# Designing a minibinder against an integron-associated effector binding protein

Target sequence: MDQIEHEIVNIDNKKMIVGVELANAEKMAGHILYMWVKLCPQLGKIKGAIDPSTLYGIWHQVDENGNHRKYLVGAEVNNIDSIPDGMQSVIISSGKYVKTTVIEHCGWIPKGWQSSGDWTKQNQMKSVLSKPFFEKYNTQQEVTEKYSVELYRPIE

Starting binder sequence: MTEEEKKFIKEFAKQVKELIEYFDKNDDDDDDDDWVKMSKLIFSIFQLFRKYSPEVGEVLVKLLFEN

Modelled complex:
């Protein structure tokens, strides 16, 4: 059942992401579906998109309790000179990450993030809460096949 | 839109609405099966917007947000 894999990777260059954002997303799990429904028909409005087949879900903006309160779904762009009305941008920082690959039947995203945190602690690494945590989706994967999501946890 | 597209989008919107309402009623739900359904619908949304015209996606938005 558990097909969750972890590895340490390095992102050499920051990524600029443009998309739609939800505050207090941690308490609105069903609304994540609405965000993808809102984003996808507007992808053509995002100027400078690098690869529209790759989309990102980004947890950011740490609150006073250490929780990421905002979630953005979007696409990577080569510049943020113009951002469509109703959209925002987030910078994915360069640096080291724990990359966690979640393959179907794994209780998917929440279990993947829990496993990522546990694996990070087990390997005596420290998460960098001030940096965005993000999910990377390959939208070309078919629902009728095995599909995966990559989760990226920033570390020191 | 073709009649096939119209039928598909109505059924898909129903599934999305049902899952959203389920999560709203069970605000602490961490059942693995429910999250597997969520991920399948997310990838189905990707497939829908890749396979069909933008018009189809706009109809889905209207069906979900304009009850």
């Amino acid at each position: 059942m558990d097909q969750i894999e972890h590895e340490i990777v390095n992102i050499d260059n920051k990524k600029m992401i443009v998309g739609v954002e939800l505050a207090n997303a941690e308490k609105m799990a069903g609304h994540i579906l609405y965000m993808w429904v809102k984003l996808c028909p507007q992808l053509g409005k995002i100027k400078g998109a690098i690869d529209p087949s790759t989309l990102y879900g980004i947890w950011h903006q740490v609150d006073e309790n250490g929780n990421h309160r905002k979630y953005l779904v979007g696409a990577e762009v080569n510049n943020i000179d113009s951002i469509p009305d109703g959209m925002q941008s987030v910078i994915i920082s360069s640096g080291k990450y724990v990359k966690t690959t979640v393959i179907e039947h794994c209780g998917w995203i929440p279990k993947g993030w829990q496993s990522s945190g546990d694996w990070t602690k087990q390997n005596q690494m420290k998460s960098v809460l001030s940096k965005p945590f993000f999910e990377k989706y390959n939208t070309q994967q078919e629902v009728t096949e095995k599909y995966s999501v990559e989760l990226y946890r920033p570390i020191e | 839109m073709t009649e096939e597209e119209k039928k598909f989008i109505k059924e898909f919107a129903k599934q999305v609405k049902e899952l959203i309402e389920y999560f709203d009623k069970n605000d602490d739900d961490d059942d693995d099966d429910d999250w597997v359904k969520m991920s399948k619908l997310i990838f189905s949304i990707f497939q829908l917007f890749r396979k069909y015209s933008p018009e189809v996606g706009e109809v889905l938005v209207k069906l979900l947000f304009e009850n």

The target is an integron-associated effector binding protein domain-containing protein from a marine sediment metagenome, and its sequence may represent a single domain. The binder has 67 residues and three helices. All structures here are computed, and every verdict on binding is a prediction from a modelled interface, not a measurement.

One side of the site is a helical stretch of the target carrying Leu33, Tyr34, Trp36 and Val37, which all three binder helices reach. Binder helix 2 also meets the target's Cys40, Leu55 and Tyr137, the loop around Glu142, and a second helical patch from Trp108 to Lys111.

## Helices 1 and 3 on the target's helical face

Step 1. Given Val16Ile, the variant is expected to far surpass the starting design in binding the target. Both side chains rest on the target's Leu33 from helix 1, while in helix 3 the binder's Phe65 takes over from Val61 in touching the target's Val37. Isoleucine's extra carbon plausibly fills this hydrophobic seam better, although the contacts change little for so large a gain. The variant becomes the best design so far.

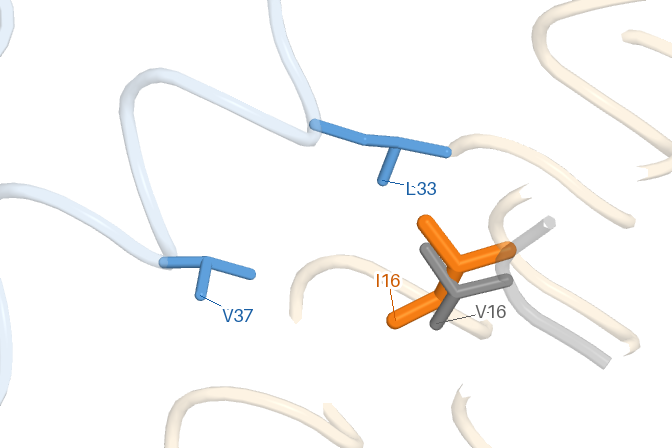
Val16Ile beside the target's Leu33 and Val37, with the old side chain gray, the new one orange and target residues blue. Only one of the repeated predictions is pictured each time, with dashes for its possible hydrogen bonds; the discussion ignores those that don't recur across predictions.

Step 2. The replacement is Leu64Val, and the computed verdict is neutral for binding. In helix 3, valine reaches the target's Tyr34 and Val37 just as leucine does, and the binder's Ile45 and Val61 pick up the target's Cys40 and Pro41, respectively. A shorter hydrophobic side chain seems adequate but offers no advantage, so Leu64 stays.

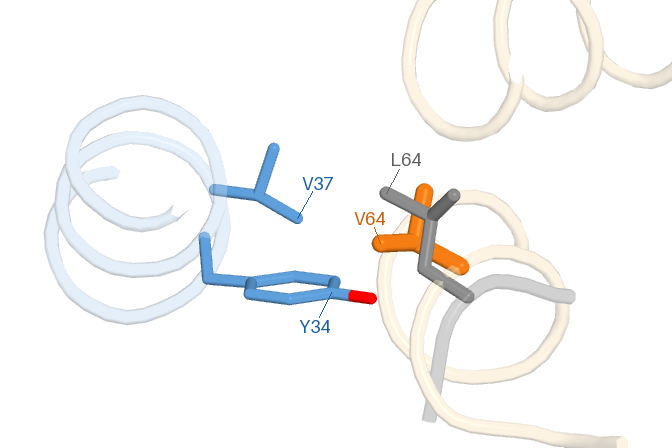
Leu64Val with the target's Tyr34 and Val37.

## Helix 2, the Trp36 pocket and the neighbouring target loop

Step 3. The predicted effect of Ser44Val on binding is strongly negative. Serine only grazes the target's Val143, whereas valine sits against it. That added contact does not explain the loss. Valine branches close to the backbone, so it may crowd the loop or sit poorly in the helix. Ser44 is kept.

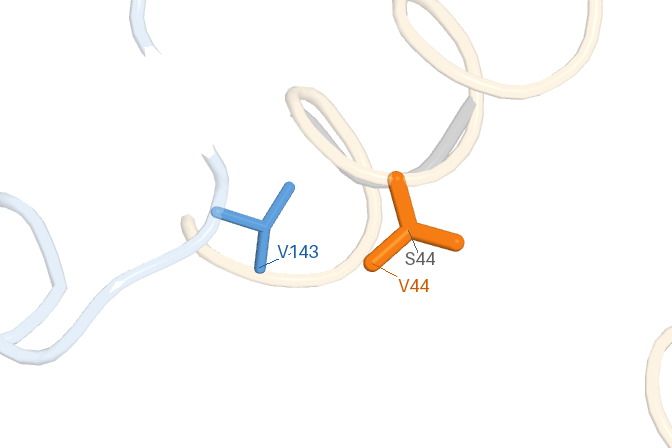
Ser44Val next to the target's Val143.

Step 4. In the model, Phe46Tyr renders the binder far less sticky toward the target. Phenylalanine occupies a largely hydrophobic pocket formed by the target's Trp36, Cys40, Leu55, Tyr137 and Thr139. The variant cannot be placed reliably, so its contacts are unknown, but the pocket may lack room or a hydrogen-bond partner for the added hydroxyl. Phe46 stays.

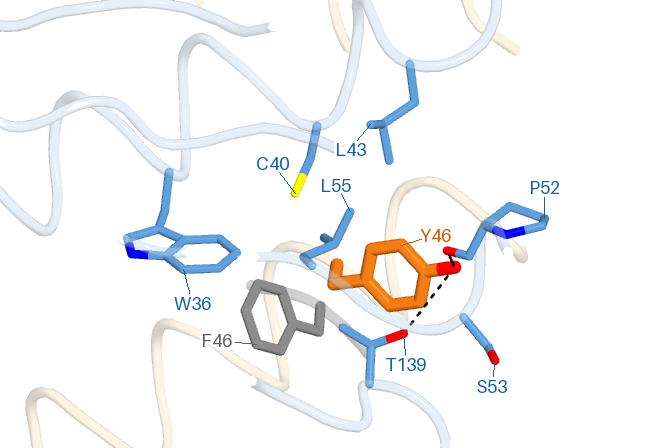
Phe46Tyr among target residues including Trp36, Cys40, Leu55 and Thr139.

Step 5. Benchmarked against the best design so far, Gln47Ser ranks about equally for predicted binding. Glutamine donates a hydrogen bond to the target's Glu142, which the shorter serine hardly reaches. The bond appears to be worth little, perhaps because water can replace it. Gln47 is retained.

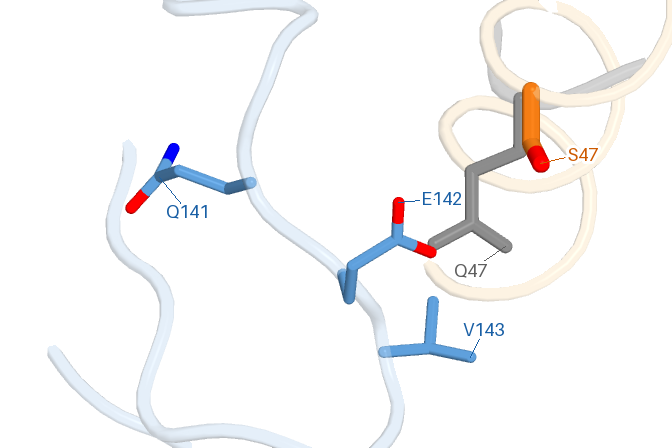
Gln47Ser beside the target's Gln141, Glu142 and Val143.

Step 6. The Phe46Asp variant is set against the best design so far, and its computed binding is far inferior. No trustworthy arrangement of the complex emerges. Aspartate would put a small, charged group where the ring meets the target's Trp36 and Leu55, probably sacrificing packing while paying to shed water. The replacement is dropped.

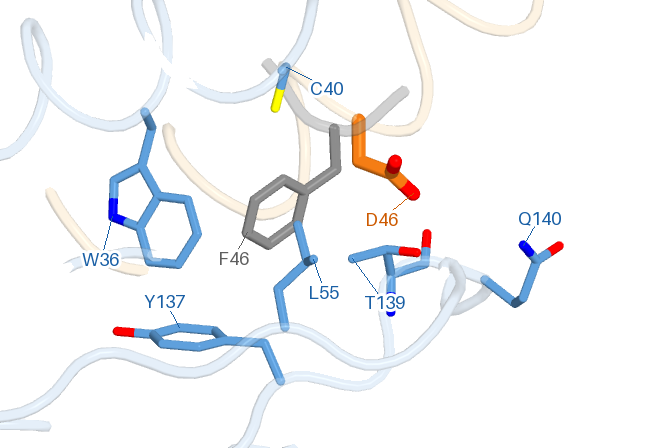
Phe46Asp laid onto the earlier design's pose, with target residues including Trp36, Cys40, Leu55 and Tyr137.

Step 7. Given Gln47Phe, the variant is expected to fall short of the best design so far in binding. The hydrogen bond to the target's Glu142 gives way to ring contact with its Val143. The binder's Lys51 also loses its salt bridge to that glutamate, and binder Val61 replaces Phe65 against the target's Val37. Since serine gives up the same hydrogen bond harmlessly, the ring's bulk or the lost salt bridge is the likelier cause. Gln47 stays.

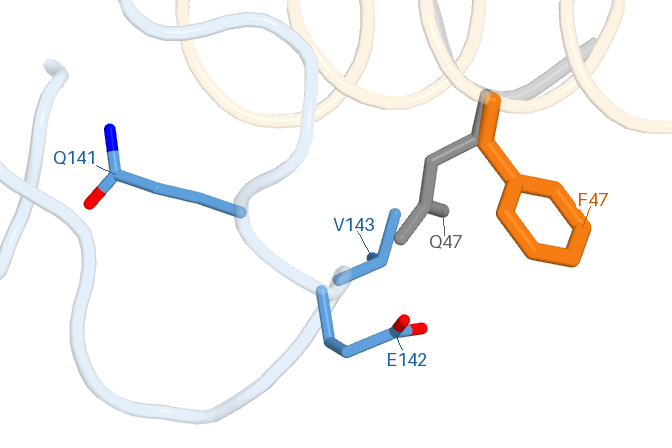
Gln47Phe with the target's Gln141, Glu142 and Val143.

Step 8. For Lys40Gln, the predicted verdict is neutral for binding. Either side chain only brushes the target's Val143 and Tyr147, which suggests that the positive charge does little at this margin of the interface. Lys40 remains.

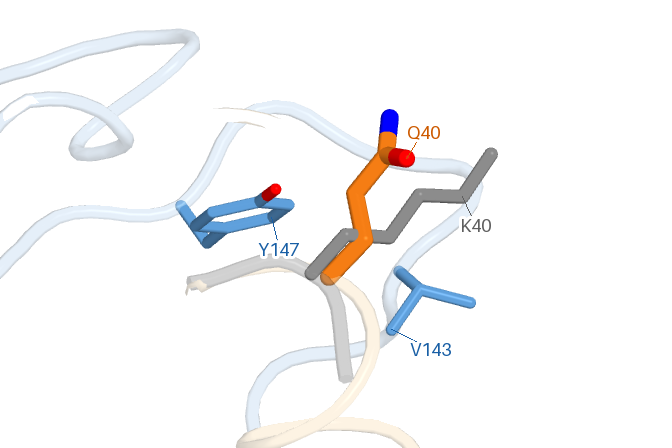
Lys40Gln near the target's Val143 and Tyr147.

Step 9. The modelled effect of Phe46Gln on binding is negative. Glutamine still touches the target's Trp36, Tyr137 and Thr139 but misses Cys40 and Leu55, apparently filling the pocket only in part. Elsewhere, the binder's Asp32 and Arg50 lose contact with the target's Trp108 and Gln140, respectively, and the binder's Lys51 loses its salt bridge. A new hydrogen bond from binder Gln47 to the backbone of target Gln141 evidently does not compensate, and Phe46 is kept.

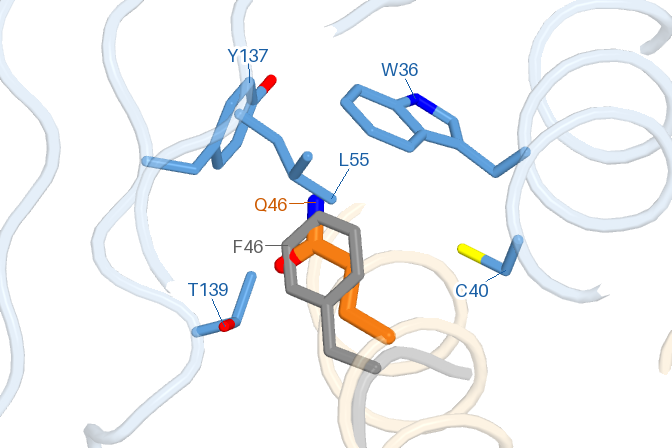
Phe46Gln among the target's Trp36, Cys40, Leu55, Tyr137 and Thr139.

## Helix 1 near the target's Gly30

Step 10. Asp24Leu is predicted to make the binder stickier toward the target. Aspartate lies just within reach of the target's His31, and leucine makes similarly faint contact with its Gly30. The binder's Met38 and Ile45 gain the target's Ile32 and Leu33, respectively, while binder Ile20 and Phe23 draw away from target Gly30. The benefit may therefore be indirect, with removal of the charge letting the helices settle differently. Leu24 joins Ile16 in the best design so far.

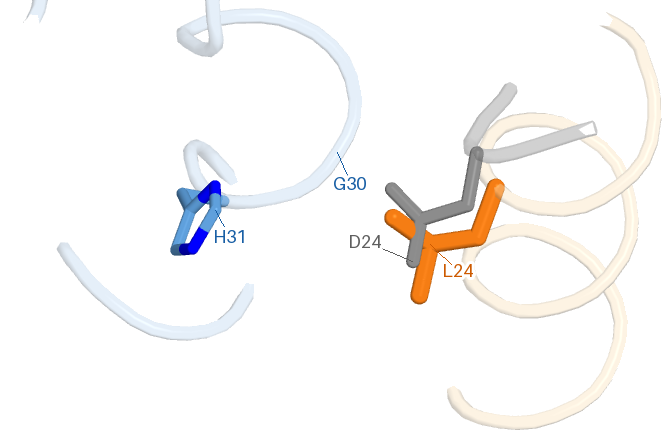
Asp24Leu beside the target's Gly30 and His31.

## The aromatic residues of helix 2

Step 11. Benchmarked against the design that now carries Leu24, Phe46Tyr ranks far lower for predicted binding. Phenylalanine makes the same pocket contacts as before, and the tyrosine variant again has no dependable placement. The hydroxyl seems unwelcome in both backgrounds, so Phe46 stays.

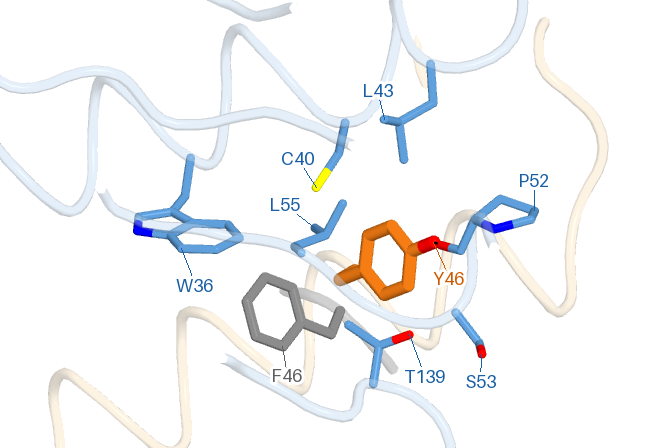
Phe46Tyr with target residues including Trp36, Cys40, Pro52, Ser53 and Leu55.

Step 12. When Phe43Val is set against the best design so far, its modelled binding is far inferior. Phenylalanine spans the target's Tyr137, Gln141, Tyr147 and Val149. Valine keeps only Tyr147 of these and, along with binder Gln47, picks up the target's Val143. The binder's Trp35 also lets go of target Trp108, and its Ile45 of target Leu33. A small branched side chain probably cannot cover this tyrosine-lined surface as a broad ring does. Phe43 is retained.

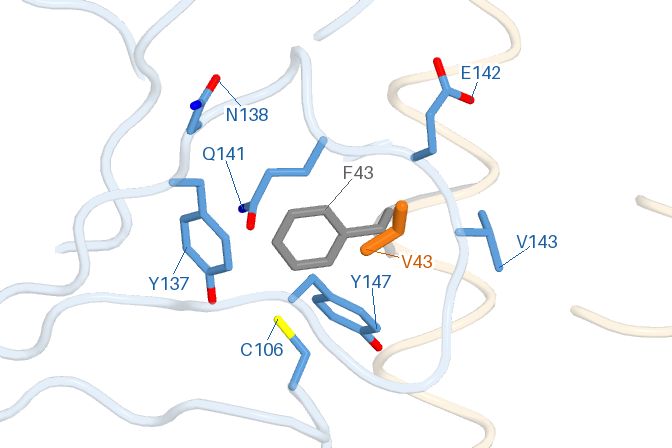
Phe43Val with target residues including Tyr137, Gln141, Val143 and Tyr147.

## Helices 1 and 2 and the loop between them

Step 13. Given Ile20Val, the variant is expected to surpass the best design so far in binding. Valine preserves isoleucine's contacts with the target's Leu33 and Tyr34. Meanwhile, binder Ile16 reaches that same tyrosine, and binder Leu24 settles onto the target's Gly30. Trimming a carbon may let helix 1 lie closer to the target. Val20 is carried forward.

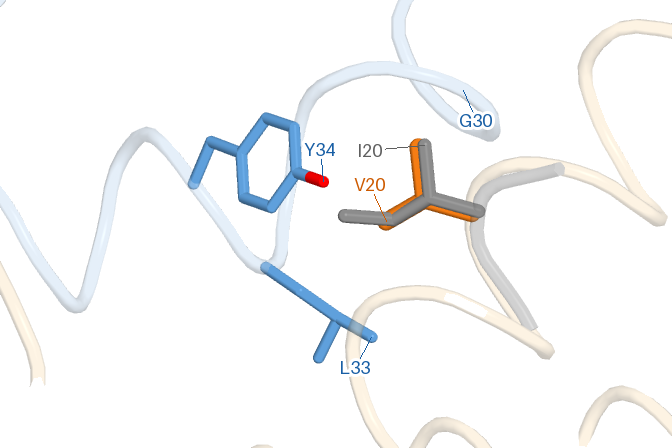
Ile20Val beside the target's Gly30, Leu33 and Tyr34.

Step 14. The replacements are Ile16Leu and Asp32Ser together, and the computed verdict is strongly destabilizing for binding. Leucine keeps the target's Leu33 but loses its Tyr34. Serine still touches the target's Trp108 but cannot form aspartate's salt bridge with its Lys111. The binder's Met38 and Phe49 also lose the target's Ile32 and Val37, respectively, while binder Leu24 gains target His31. Poorer packing, the missing charge pair or both could be responsible, and neither replacement is kept.

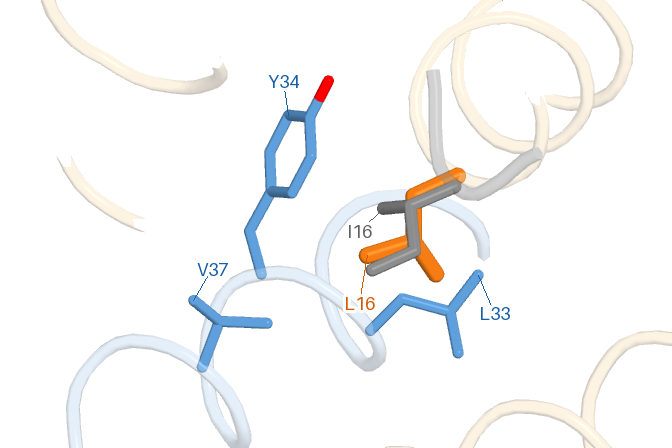
Ile16Leu with the target's Leu33, Tyr34 and Val37.

Step 15. The predicted effect of Phe46Leu on binding is negative. Like glutamine, leucine holds the target's Trp36, Tyr137 and Thr139 but stops short of Cys40 and Leu55. Other contacts shift both ways: for example, the backbone of binder Leu24 gains a hydrogen bond to target Lys27, while binder Phe43 loses target Val149. Hydrophobic character alone seems insufficient in this pocket without the ring's reach and flat shape. Phe46 stays.

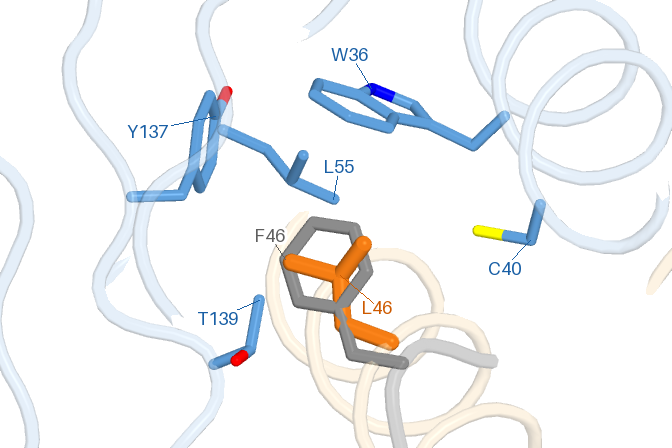
Phe46Leu among the target's Trp36, Cys40, Leu55, Tyr137 and Thr139.

Step 16. Together, Val20Ser and Asp27Glu are predicted to render the binder stickier toward the target. Serine keeps valine's contact with the target's Tyr34 but gives up its Leu33. In the binder's loop, Asp27 has no consistent partner, whereas the longer Glu27 just reaches the target's Lys27. Binder Ser39 also gains contact with target Trp108. Charge attraction or reduced bulk on helix 1 might help, but these small contact changes do not settle the cause, and neither replacement is tested alone. Both are kept.

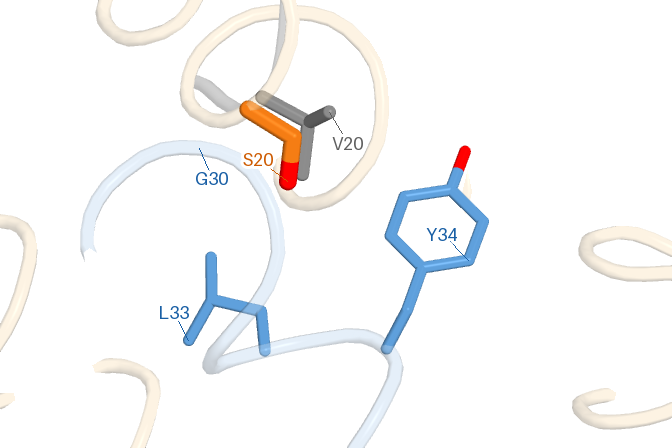
Val20Ser beside the target's Gly30, Leu33 and Tyr34.

## The whole interface

The best design overall comes from step 16 and carries Val16Ile, Ile20Ser, Asp24Leu and Asp27Glu relative to the start. It is predicted to bind far better than the starting design, and its interface is modelled with confidence.

Final binder sequence: MTEEEKKFIKEFAKQIKELSEYFLKNEDDDDDDDWVKMSKLIFSIFQLFRKYSPEVGEVLVKLLFEN

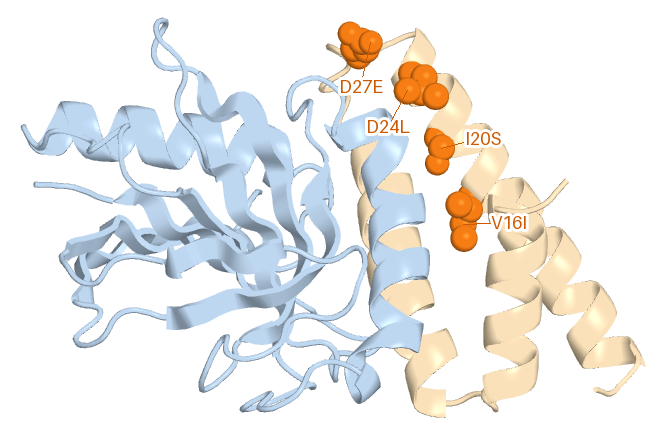
The whole final complex, with the target pale blue, the binder pale orange and the side chains that differ from the start as orange spheres.

The predictions favor a binder anchored by phenylalanines on helix 2. Phe46 fills the pocket between the target's Trp36, Cys40, Leu55 and Tyr137, and leucine, glutamine and especially tyrosine or aspartate are disfavored there. Phe43 covers the target's Tyr137 and Tyr147, where valine is a poor substitute. Nearby, the predictions favor serine over valine at binder position 44, and glutamine or serine over phenylalanine at 47, so adding hydrophobic contact with the target's Val143 is no reliable route to improvement.

The predicted gains all come from helix 1 and the loop after it. They favor isoleucine at 16 against the target's Leu33 and Tyr34, leucine over aspartate at 24, and something smaller than isoleucine at 20: valine, or better still serine paired with Glu27. Binder positions 40 and 64 tolerate the replacements tried.

Around this core, the favored design keeps salt bridges from binder Asp32 to target Lys111, and from binder Arg50 and Lys51 to target Glu142. No step isolates their worth, but variants that lose one are predicted to bind less well, so they are sensible to preserve.